Reading a nanobody interface on a HalOD1 domain

The surface this nanobody covers takes in one side of a helix, an exposed strand edge and the C-terminal tail of its target, a HalOD1 output domain-containing protein from Halomicroarcula marina. All structures here, and all verdicts on whether binding rises, falls or holds, come from computation rather than measurement.

Target sequence: MSTTIAHELAAVMGIDPVEMTPLADSVDTDALDALFGTAATDAQFQFTHEGYRVLVTPTGIAIRPPNLD

Starting nanobody: QVQLQESGGGLVQAGGSLRLSCAASGSGINRASLGWYRQAPGKEREFVAGIIRGGSANYADSVKGRFTISRDNAKNTVYLQMNSLKPEDTAVYYCAVLEVVLYGGGRYFEPATDYWGQGTQVTVSS

Predicted starting complex, target first:
Amino acid sequence: MSTTIAHELAAVMGIDPVEMTPLADSVDTDALDALFGTAATDAQFQFTHEGYRVLVTPTGIAIRPPNLD
Amino acid sequence: QVQLQESGGGLVQAGGSLRLSCAASGSGINRASLGWYRQAPGKEREFVAGIIRGGSANYADSVKGRFTISRDNAKNTVYLQMNSLKPEDTAVYYCAVLEVVLYGGGRYFEPATDYWGQGTQVTVSS
């Protein structure tokens, strides 16, 4: 889960993944992976990284750009 | 506030080409994914194409191989090159600010805001 988020967010930002601020600065990546690494959850979790809003669900990930009113 | 200005529409014969442009402005727009939707009379607005800042693009099946989306990140402008136009491509074309959705191993786009400009009319005659 967290590796997929980091890769896609870097692509959305148009940067190399190694240049992006570590996802761990914004979210507990081990806890995120544990929660969504199984099929046995209906949880939703949202966090912000690099100004992007990231919504994680059992079925997918949504990445919303920053500062759209 | 987000502002989107579509241009480049017109009347064209079937088999012809048009190039649409959308100038986007507003807070955060330079970091957004951008794309195109269209709406024909009596139909719901449908996705046409989207592109992330990194350059990867996605297309509706009905336009694959005929339409090409591109962007100029420095100008916050998105383009739609429309080739081999058909009468069923007749619609008002809207540009949009997009969010990215990852589902089932694929990338998809959804509108990131409820804002819609006036669009640009494309009419394809036979």
């Amino acid at each position: 889960m967290s590796t997929t988020i980091a890769h896609e967010l870097a692509a959305v930002m148009g940067i190399d993944p190694v240049e992006m601020t570590p996802l761990a600065d914004s979210v507990d990546t081990d806890a995120l992976d544990a929660l969504f690494g199984t099929a046995a959850t209906d949880a939703q979790f949202q966090f912000t990284h690099e100004g992007y809003r990231v919504l994680v669900t059992p079925t997918g990930i949504a990445i919303r750009p920053p500062n759209l009113d | 506030q987000v502002q989107l200005q579509e241009s480049g529409g017109g009347l064209v014969q079937a088999g012809g080409s048009l190039r649409l442009s959308c100038a986007a402005s507003g807070s955060g727009i330079n970091r957004a994914s951008l794309g195109w939707y269209r709406q024909a009379p009596g139909k719901e607005r449908e996705f046409v194409a989207g592109i992330i800042r990194g350059g990867s693009a996605n297309y509706a099946d009905s336009v694959k191989g005929r339409f090409t989306i591109s962007r100029d990140n420095a100008k916050n402008t998105v383009y739609l090159q429309m080739n081999s136009l058909k009468p069923e491509d007749t619609a008002v074309y809207y540009c949009a600010v997009l969010e990215v959705v990852l589902y089932g191993g694929g990338r998809y786009f959804e509108p990131a805001t409820d804002y819609w400009g006036q669009g640009t009319q494309v009419t394809v005659s036979s």

Residues are numbered sequentially along each chain, not by an antibody scheme. Every replacement is in the binder, and each variant is compared with the parent sequence, the best design up to that point.

1. Q: Does Arg31Gly + Ile52Lys + Gly104Phe leave the binder better or worse off than the parent sequence? A: Far worse, by prediction. In the parent, Arg31 in CDR1 hydrogen-bonds to the target's Glu50 and Tyr52, Ile52 in CDR2 rests on its Ala11 and Val12, and Gly104 in CDR3 grazes its Thr59. The variant yields no reliable bound structure. Removing the arginine and putting charge on a nonpolar patch are both plausible causes.

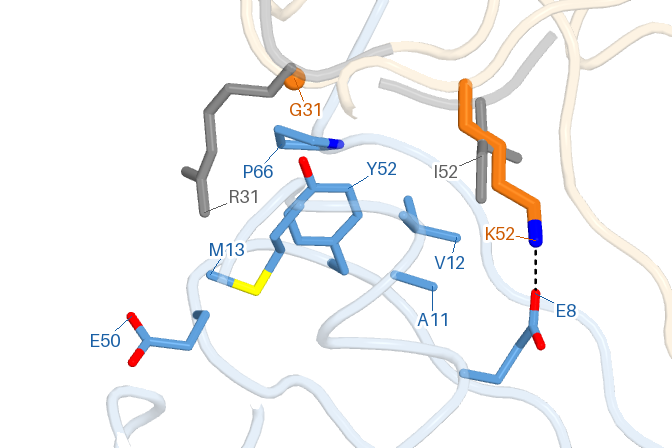
Arg31Gly and Ile52Lys near the target's Ala11, Val12, Glu50 and Tyr52, with old side chains gray, new ones orange and target residues blue. Each close-up shows one of several predicted models, with close polar atoms joined by dashes; the text follows the consensus of the predictions, so the two can differ.

2. Q: If we introduce Leu102Asp, should we expect an improvement? A: No, expect a steep decline. Leu102 in CDR3 lies against the target's Glu8 and Ile61. Aspartate keeps the backbone hydrogen bond to Ile61 but gives up the nonpolar contact and brings negative charge close to Glu8, which probably repels it. The binder's Gly54 also loses its bond to the target's Ala11.

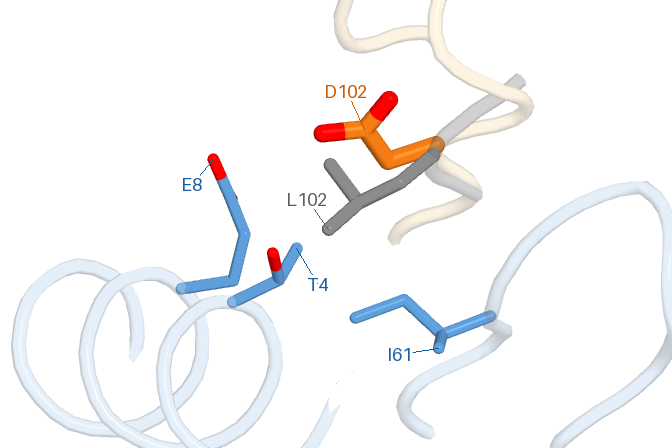
Leu102Asp with the target's Thr4, Glu8 and Ile61.

3. Q: Does Val101Ile + Thr113Ser make the binder less effective? A: No, it is predicted to be about equally effective. In CDR3, Ile101 settles against the target's Ala62, which valine only brushes, while Ser113 gives up threonine's contact with the target's Leu68. The binder's Arg53 also loses a hydrogen bond. Gains and losses may cancel, or may all be minor.

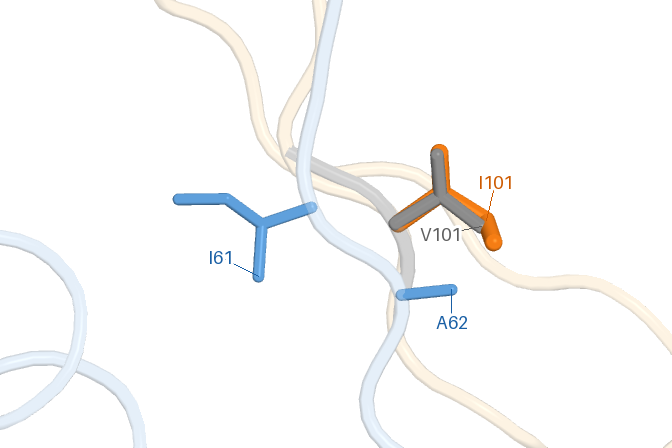
Val101Ile beside the target's Ile61 and Ala62.

4. Q: What does Ala32Ser + Arg53Tyr + Val100Leu do to affinity? A: It lowers the predicted affinity. Ser32 still meets the target's Pro65. Tyr53 stays against the target's Met13 but lacks arginine's hydrogen bond to that backbone. Leu100 keeps its backbone bond to the target's Ile63, but its side chain leaves Glu8 and Val12 for Ile63. Either of these last two changes could weaken the hold on the helix.

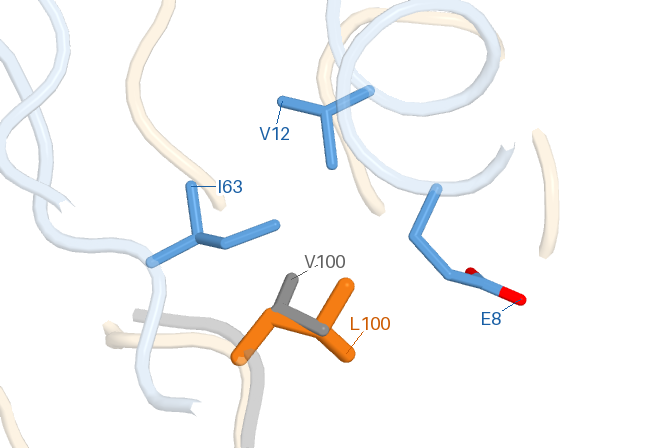
Val100Leu among the target's Glu8, Val12 and Ile63.

5. Q: Were the binder to carry Ser27His + Val101Asn + Ala112Leu, how would it fare? A: Likely better, and this variant becomes the parent sequence. His27 in CDR1, like serine, only skims the target's tail. Asn101 gains contact with the target's Ala62, and Leu112 stays on its Pro65, though a backbone bond to its Arg64 goes. The binder's Glu99 and Tyr115 pick up Ala62 and Leu68 respectively, while its Tyr103 and Thr113 lose contacts. CDR3 seems to resettle favorably, but no one replacement can be credited.

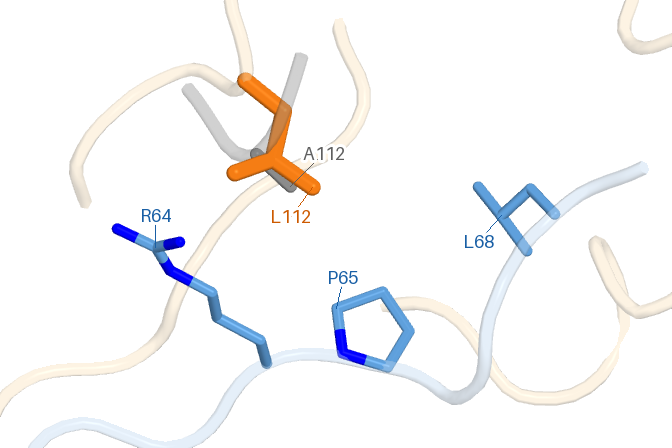
Ala112Leu with the target's Arg64, Pro65 and Leu68.

6. Q: Is binding better or worse with Gly104Thr? A: Neither; modelled binding looks about equal, so glycine stays. Both residues make only glancing contact with the target's Thr59. This part of CDR3 appears to lie at the rim of the interface, where a small side chain has little to gain or disturb.

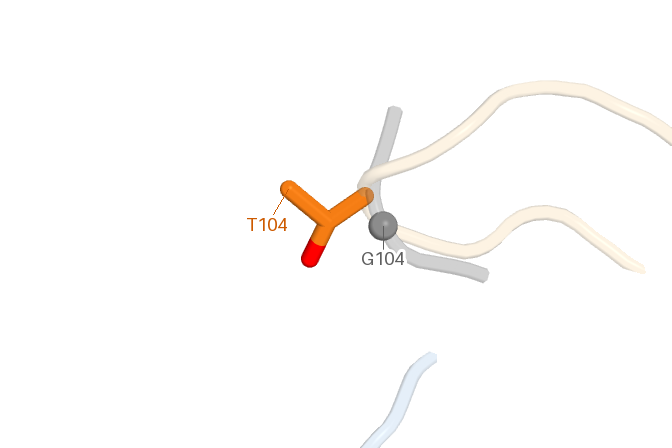
Gly104Thr, with no target residue close enough to be drawn.

7. Q: Should we expect Ile52Met + Gly54Asn + Leu112Gln to improve the binder? A: No, expect a large decline. Met52 still covers the target's Ala11 and Val12, and Gln112 still meets its Pro65. Asn54 touches Ala11 but lacks glycine's backbone hydrogen bond to it, and the binder's Glu99 slips off the target's Ala62. The lost bond may matter, though these modest changes do not fully explain so large a drop.

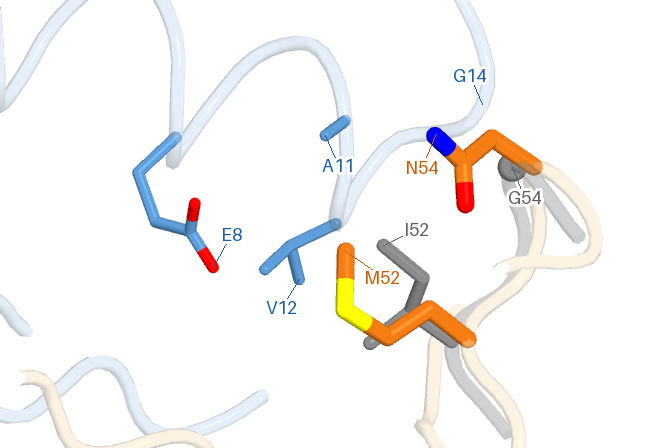
Ile52Met and Gly54Asn near the target's Glu8, Ala11, Val12 and Gly14.

8. Q: Does Ile52Thr + Tyr115Trp render the binder less effective? A: Yes, less effective in the prediction. Trp115 meets the target's Leu68 as tyrosine does. The smaller, more polar Thr52 reaches the target's Val12 but no longer Ala11. The binder's Gly54 switches its backbone bond from Ala11 to Val12, and its Arg53 loses side-chain contact with Met13, suggesting that CDR2 shifts on the helix.

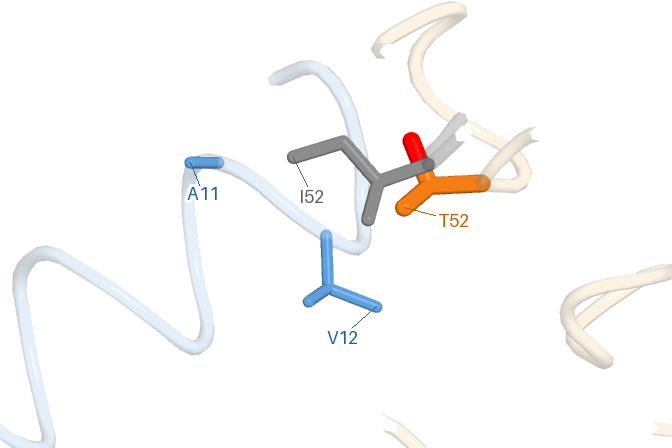
Ile52Thr beside the target's Ala11 and Val12.

9. Q: What happens to affinity with His27Lys + Ser33Phe + Arg53Glu? A: Predicted affinity falls sharply. Lys27 remains marginal. Where serine hardly reaches the target, Phe33 presses against its Val12, Tyr52, Ile63 and Pro65. Yet the binder's Arg31 loses its bond to Tyr52 and its Ala32 leaves Pro65, so the ring may be wedging CDR1 away. Glu53 also forfeits the hydrogen bond to the target's Met13. New contacts need not mean a better fit.

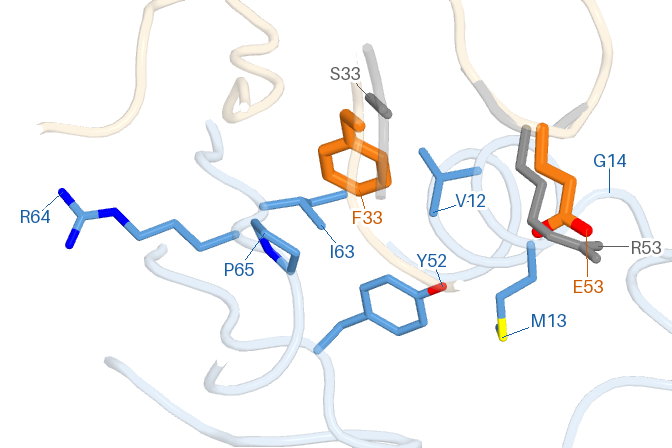
Arg53Glu and Ser33Phe with the target's Val12, Met13, Tyr52, Ile63 and Pro65.

10. Q: How would a binder carrying Arg31Lys + Tyr103Leu fare? A: Likely on par with the parent sequence, which is retained. Lys31 loses the hydrogen bond to the backbone of the target's Glu50 but keeps the bond to its Tyr52 and still lies along Tyr52 and Pro66. Leu103 sits closer against the target's Thr59 than tyrosine does. A long, positive side chain may suffice at 31, unless the leucine masks a loss.

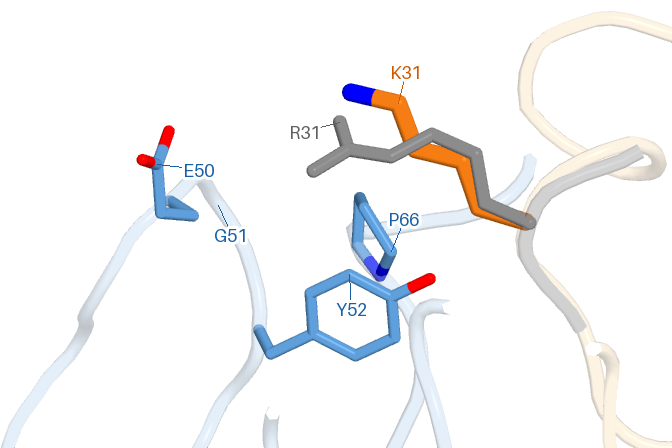
Arg31Lys near the target's Glu50, Tyr52 and Pro66.

11. Q: Does Asn101Tyr + Leu112Gly leave binding better or worse? A: Worse, as computed. Tyr101 preserves contact with the target's Ala62, although the binder's Glu99 loses it. Gly112 has no side chain to lay against the target's Pro65 and may also loosen CDR3. That is a reasonable explanation, but the tyrosine could contribute.

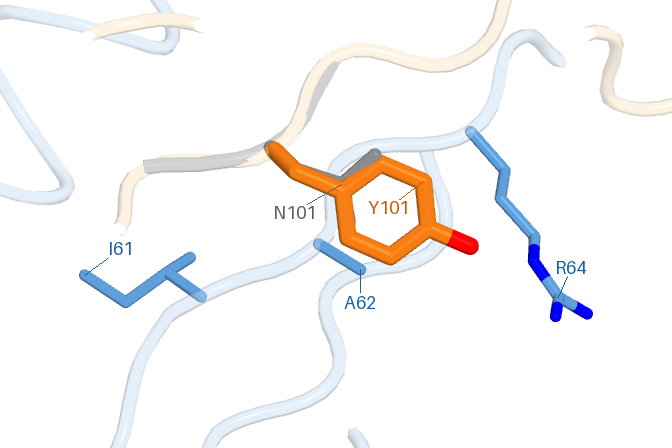
Asn101Tyr beside the target's Ile61, Ala62 and Arg64.

12. Q: If we introduce Ile52Ala, should the binder improve? A: No, expect a decline. Isoleucine covers the target's Ala11 and Val12, whereas alanine scarcely reaches Val12. The binder's Arg53 lets go of the target's Met13, and its Gly54 again trades Ala11 for Val12. With this replacement made alone, we can infer that isoleucine's nonpolar bulk helps seat the whole CDR2 loop.

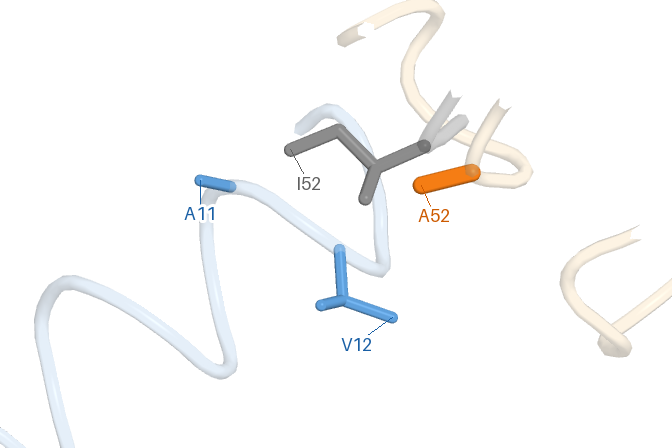
Ile52Ala with the target's Ala11 and Val12.

13. Q: Does Val100Ile make the binder less effective? A: Yes, the prediction is weaker binding. Isoleucine keeps valine's contact with the target's Val12 and its backbone bond to Ile63. However, the binder's Glu99 and Asn101 both come away from the target's Ala62. The space between helix and strand seems tight enough that one extra carbon displaces the neighbors, which fits the earlier leucine variant too.

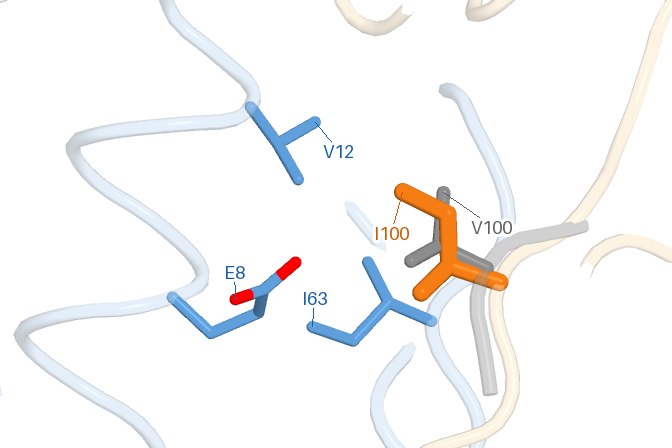
Val100Ile among the target's Glu8, Val12 and Ile63.

14. Q: What does Gly54Arg + Gly104Asp + Leu112Glu do to affinity? A: It lowers the computed affinity. Arg54 keeps the backbone bond to the target's Ala11, leans on that residue and adds a hydrogen bond to the Ile15 backbone. Asp104 stays peripheral. Glu112 retains Pro65 and forms salt bridges with the target's own Arg53 and Arg64. These contacts do not explain the decline; the cost of stripping water from charged groups may outweigh them.

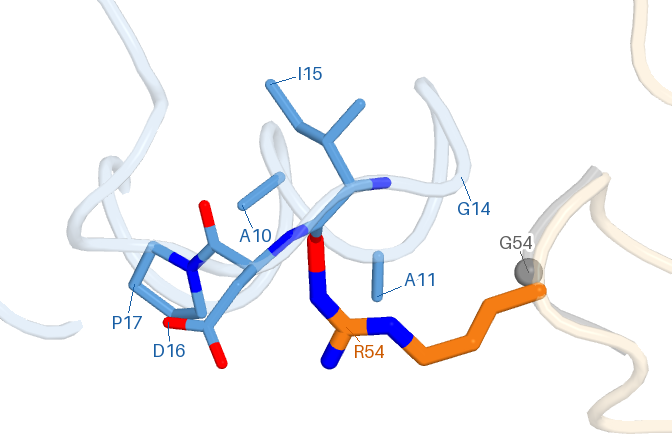
Gly54Arg near the target's Ala11, Gly14 and Ile15.

15. Q: Were the binder to carry Gly54Ser + Gly106Arg, how would it compare? A: Likely better, so both replacements enter the parent sequence. Ser54 preserves glycine's backbone bond to the target's Ala11, nestles against that residue and adds a side-chain hydrogen bond to its backbone. A small hydroxyl suits the exposed carbonyls at a helix end. Position 106 makes no lasting target contact before or after, so serine offers the clearer explanation, although it is not tested alone.

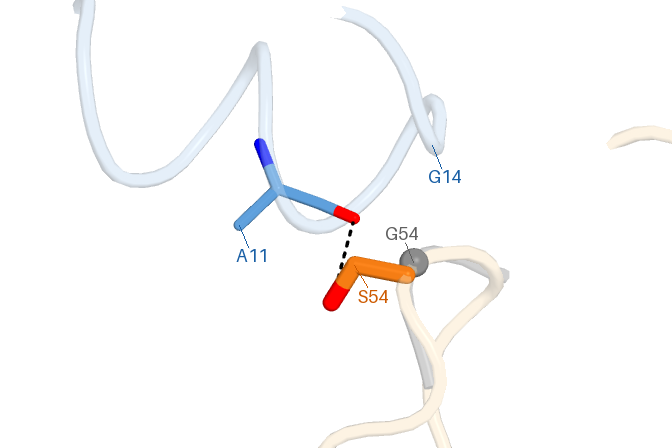
Gly54Ser beside the target's Ala11 and Gly14.

16. Q: Is the binder better or worse with Gly104Ala + Arg107Leu? A: Worse, by prediction. Ala104, like glycine, just grazes the target's Thr59. Arg107 in CDR3 forms a salt bridge with the target's Glu8, and leucine offers no contact in its place. Since threonine is tolerated at 104, the missing charge pair is the likelier cause.

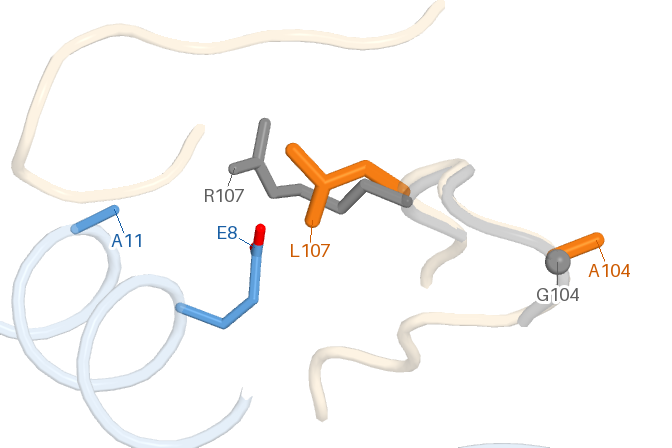
Arg107Leu and Gly104Ala, with the target's Glu8 and Ala11.

17. Q: If we introduce Gly28Asn, should we expect an improvement? A: Yes, improvement is expected, and the replacement is kept. Gly28 in CDR1 hardly touches the target's Leu68. Asparagine rests against the target's Pro66 and hydrogen-bonds to the backbone of its Asn67, while the binder's His27 now settles onto Leu68. The short amide seems well suited to securing the tail's exposed backbone.

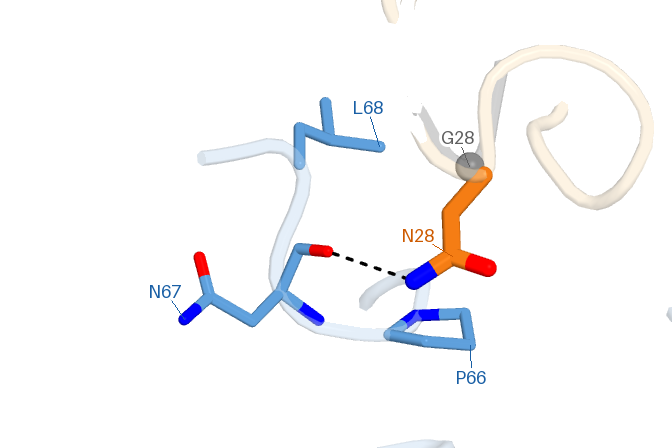
Gly28Asn with the target's Pro66, Asn67 and Leu68.

The best design overall carries Ser27His + Gly28Asn + Gly54Ser + Val101Asn + Gly106Arg + Ala112Leu. It is predicted to bind far better than the starting nanobody, with a confidently modelled interface.

Final sequence: QVQLQESGGGLVQAGGSLRLSCAASGHNINRASLGWYRQAPGKEREFVAGIIRSGSANYADSVKGRFTISRDNAKNTVYLQMNSLKPEDTAVYYCAVLEVNLYGGRRYFEPLTDYWGQGTQVTVSS

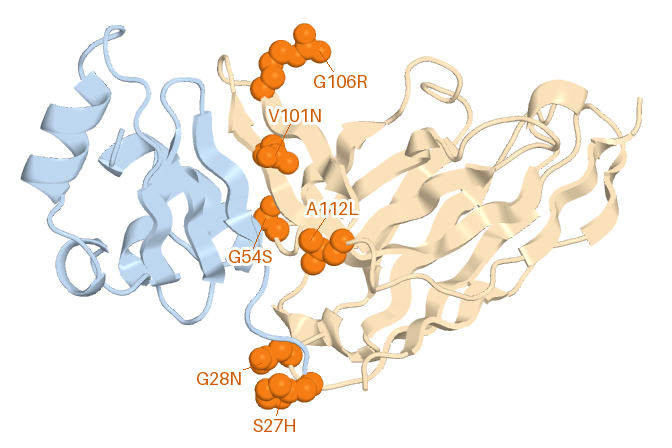
The final complex, with the target pale blue, the binder pale orange and side chains that differ from the start as orange spheres.

What does this target want from a binder? On the helix, the predictions favor a bulky nonpolar isoleucine at binder position 52 over the target's Ala11 and Val12, arginine at 53 bonding to the Met13 backbone, a small serine at 54 bonding to Ala11, and arginine at 107 opposite Glu8.

Along the strand, they favor backbone pairing from binder positions 100 and 102 to the target's Ile63 and Ile61, with a compact valine at 100 and a nonpolar leucine at 102. The binder's Glu99 pairs with the target's Arg64, and its Leu112 covers Pro65. Toward the tail, they favor a long, positive side chain at 31 against the target's Tyr52 and Pro66, and asparagine at 28 bonding to the Asn67 backbone, with the binder's His27 and Tyr115 around the target's Leu68.

The clearest things to avoid are negative charge at 102, shrinking 52 and enlarging 100. Less certainly, because other replacements accompany them, the predictions disfavor a large ring at 33, glycine at 112, and giving up arginine at 53 or 107.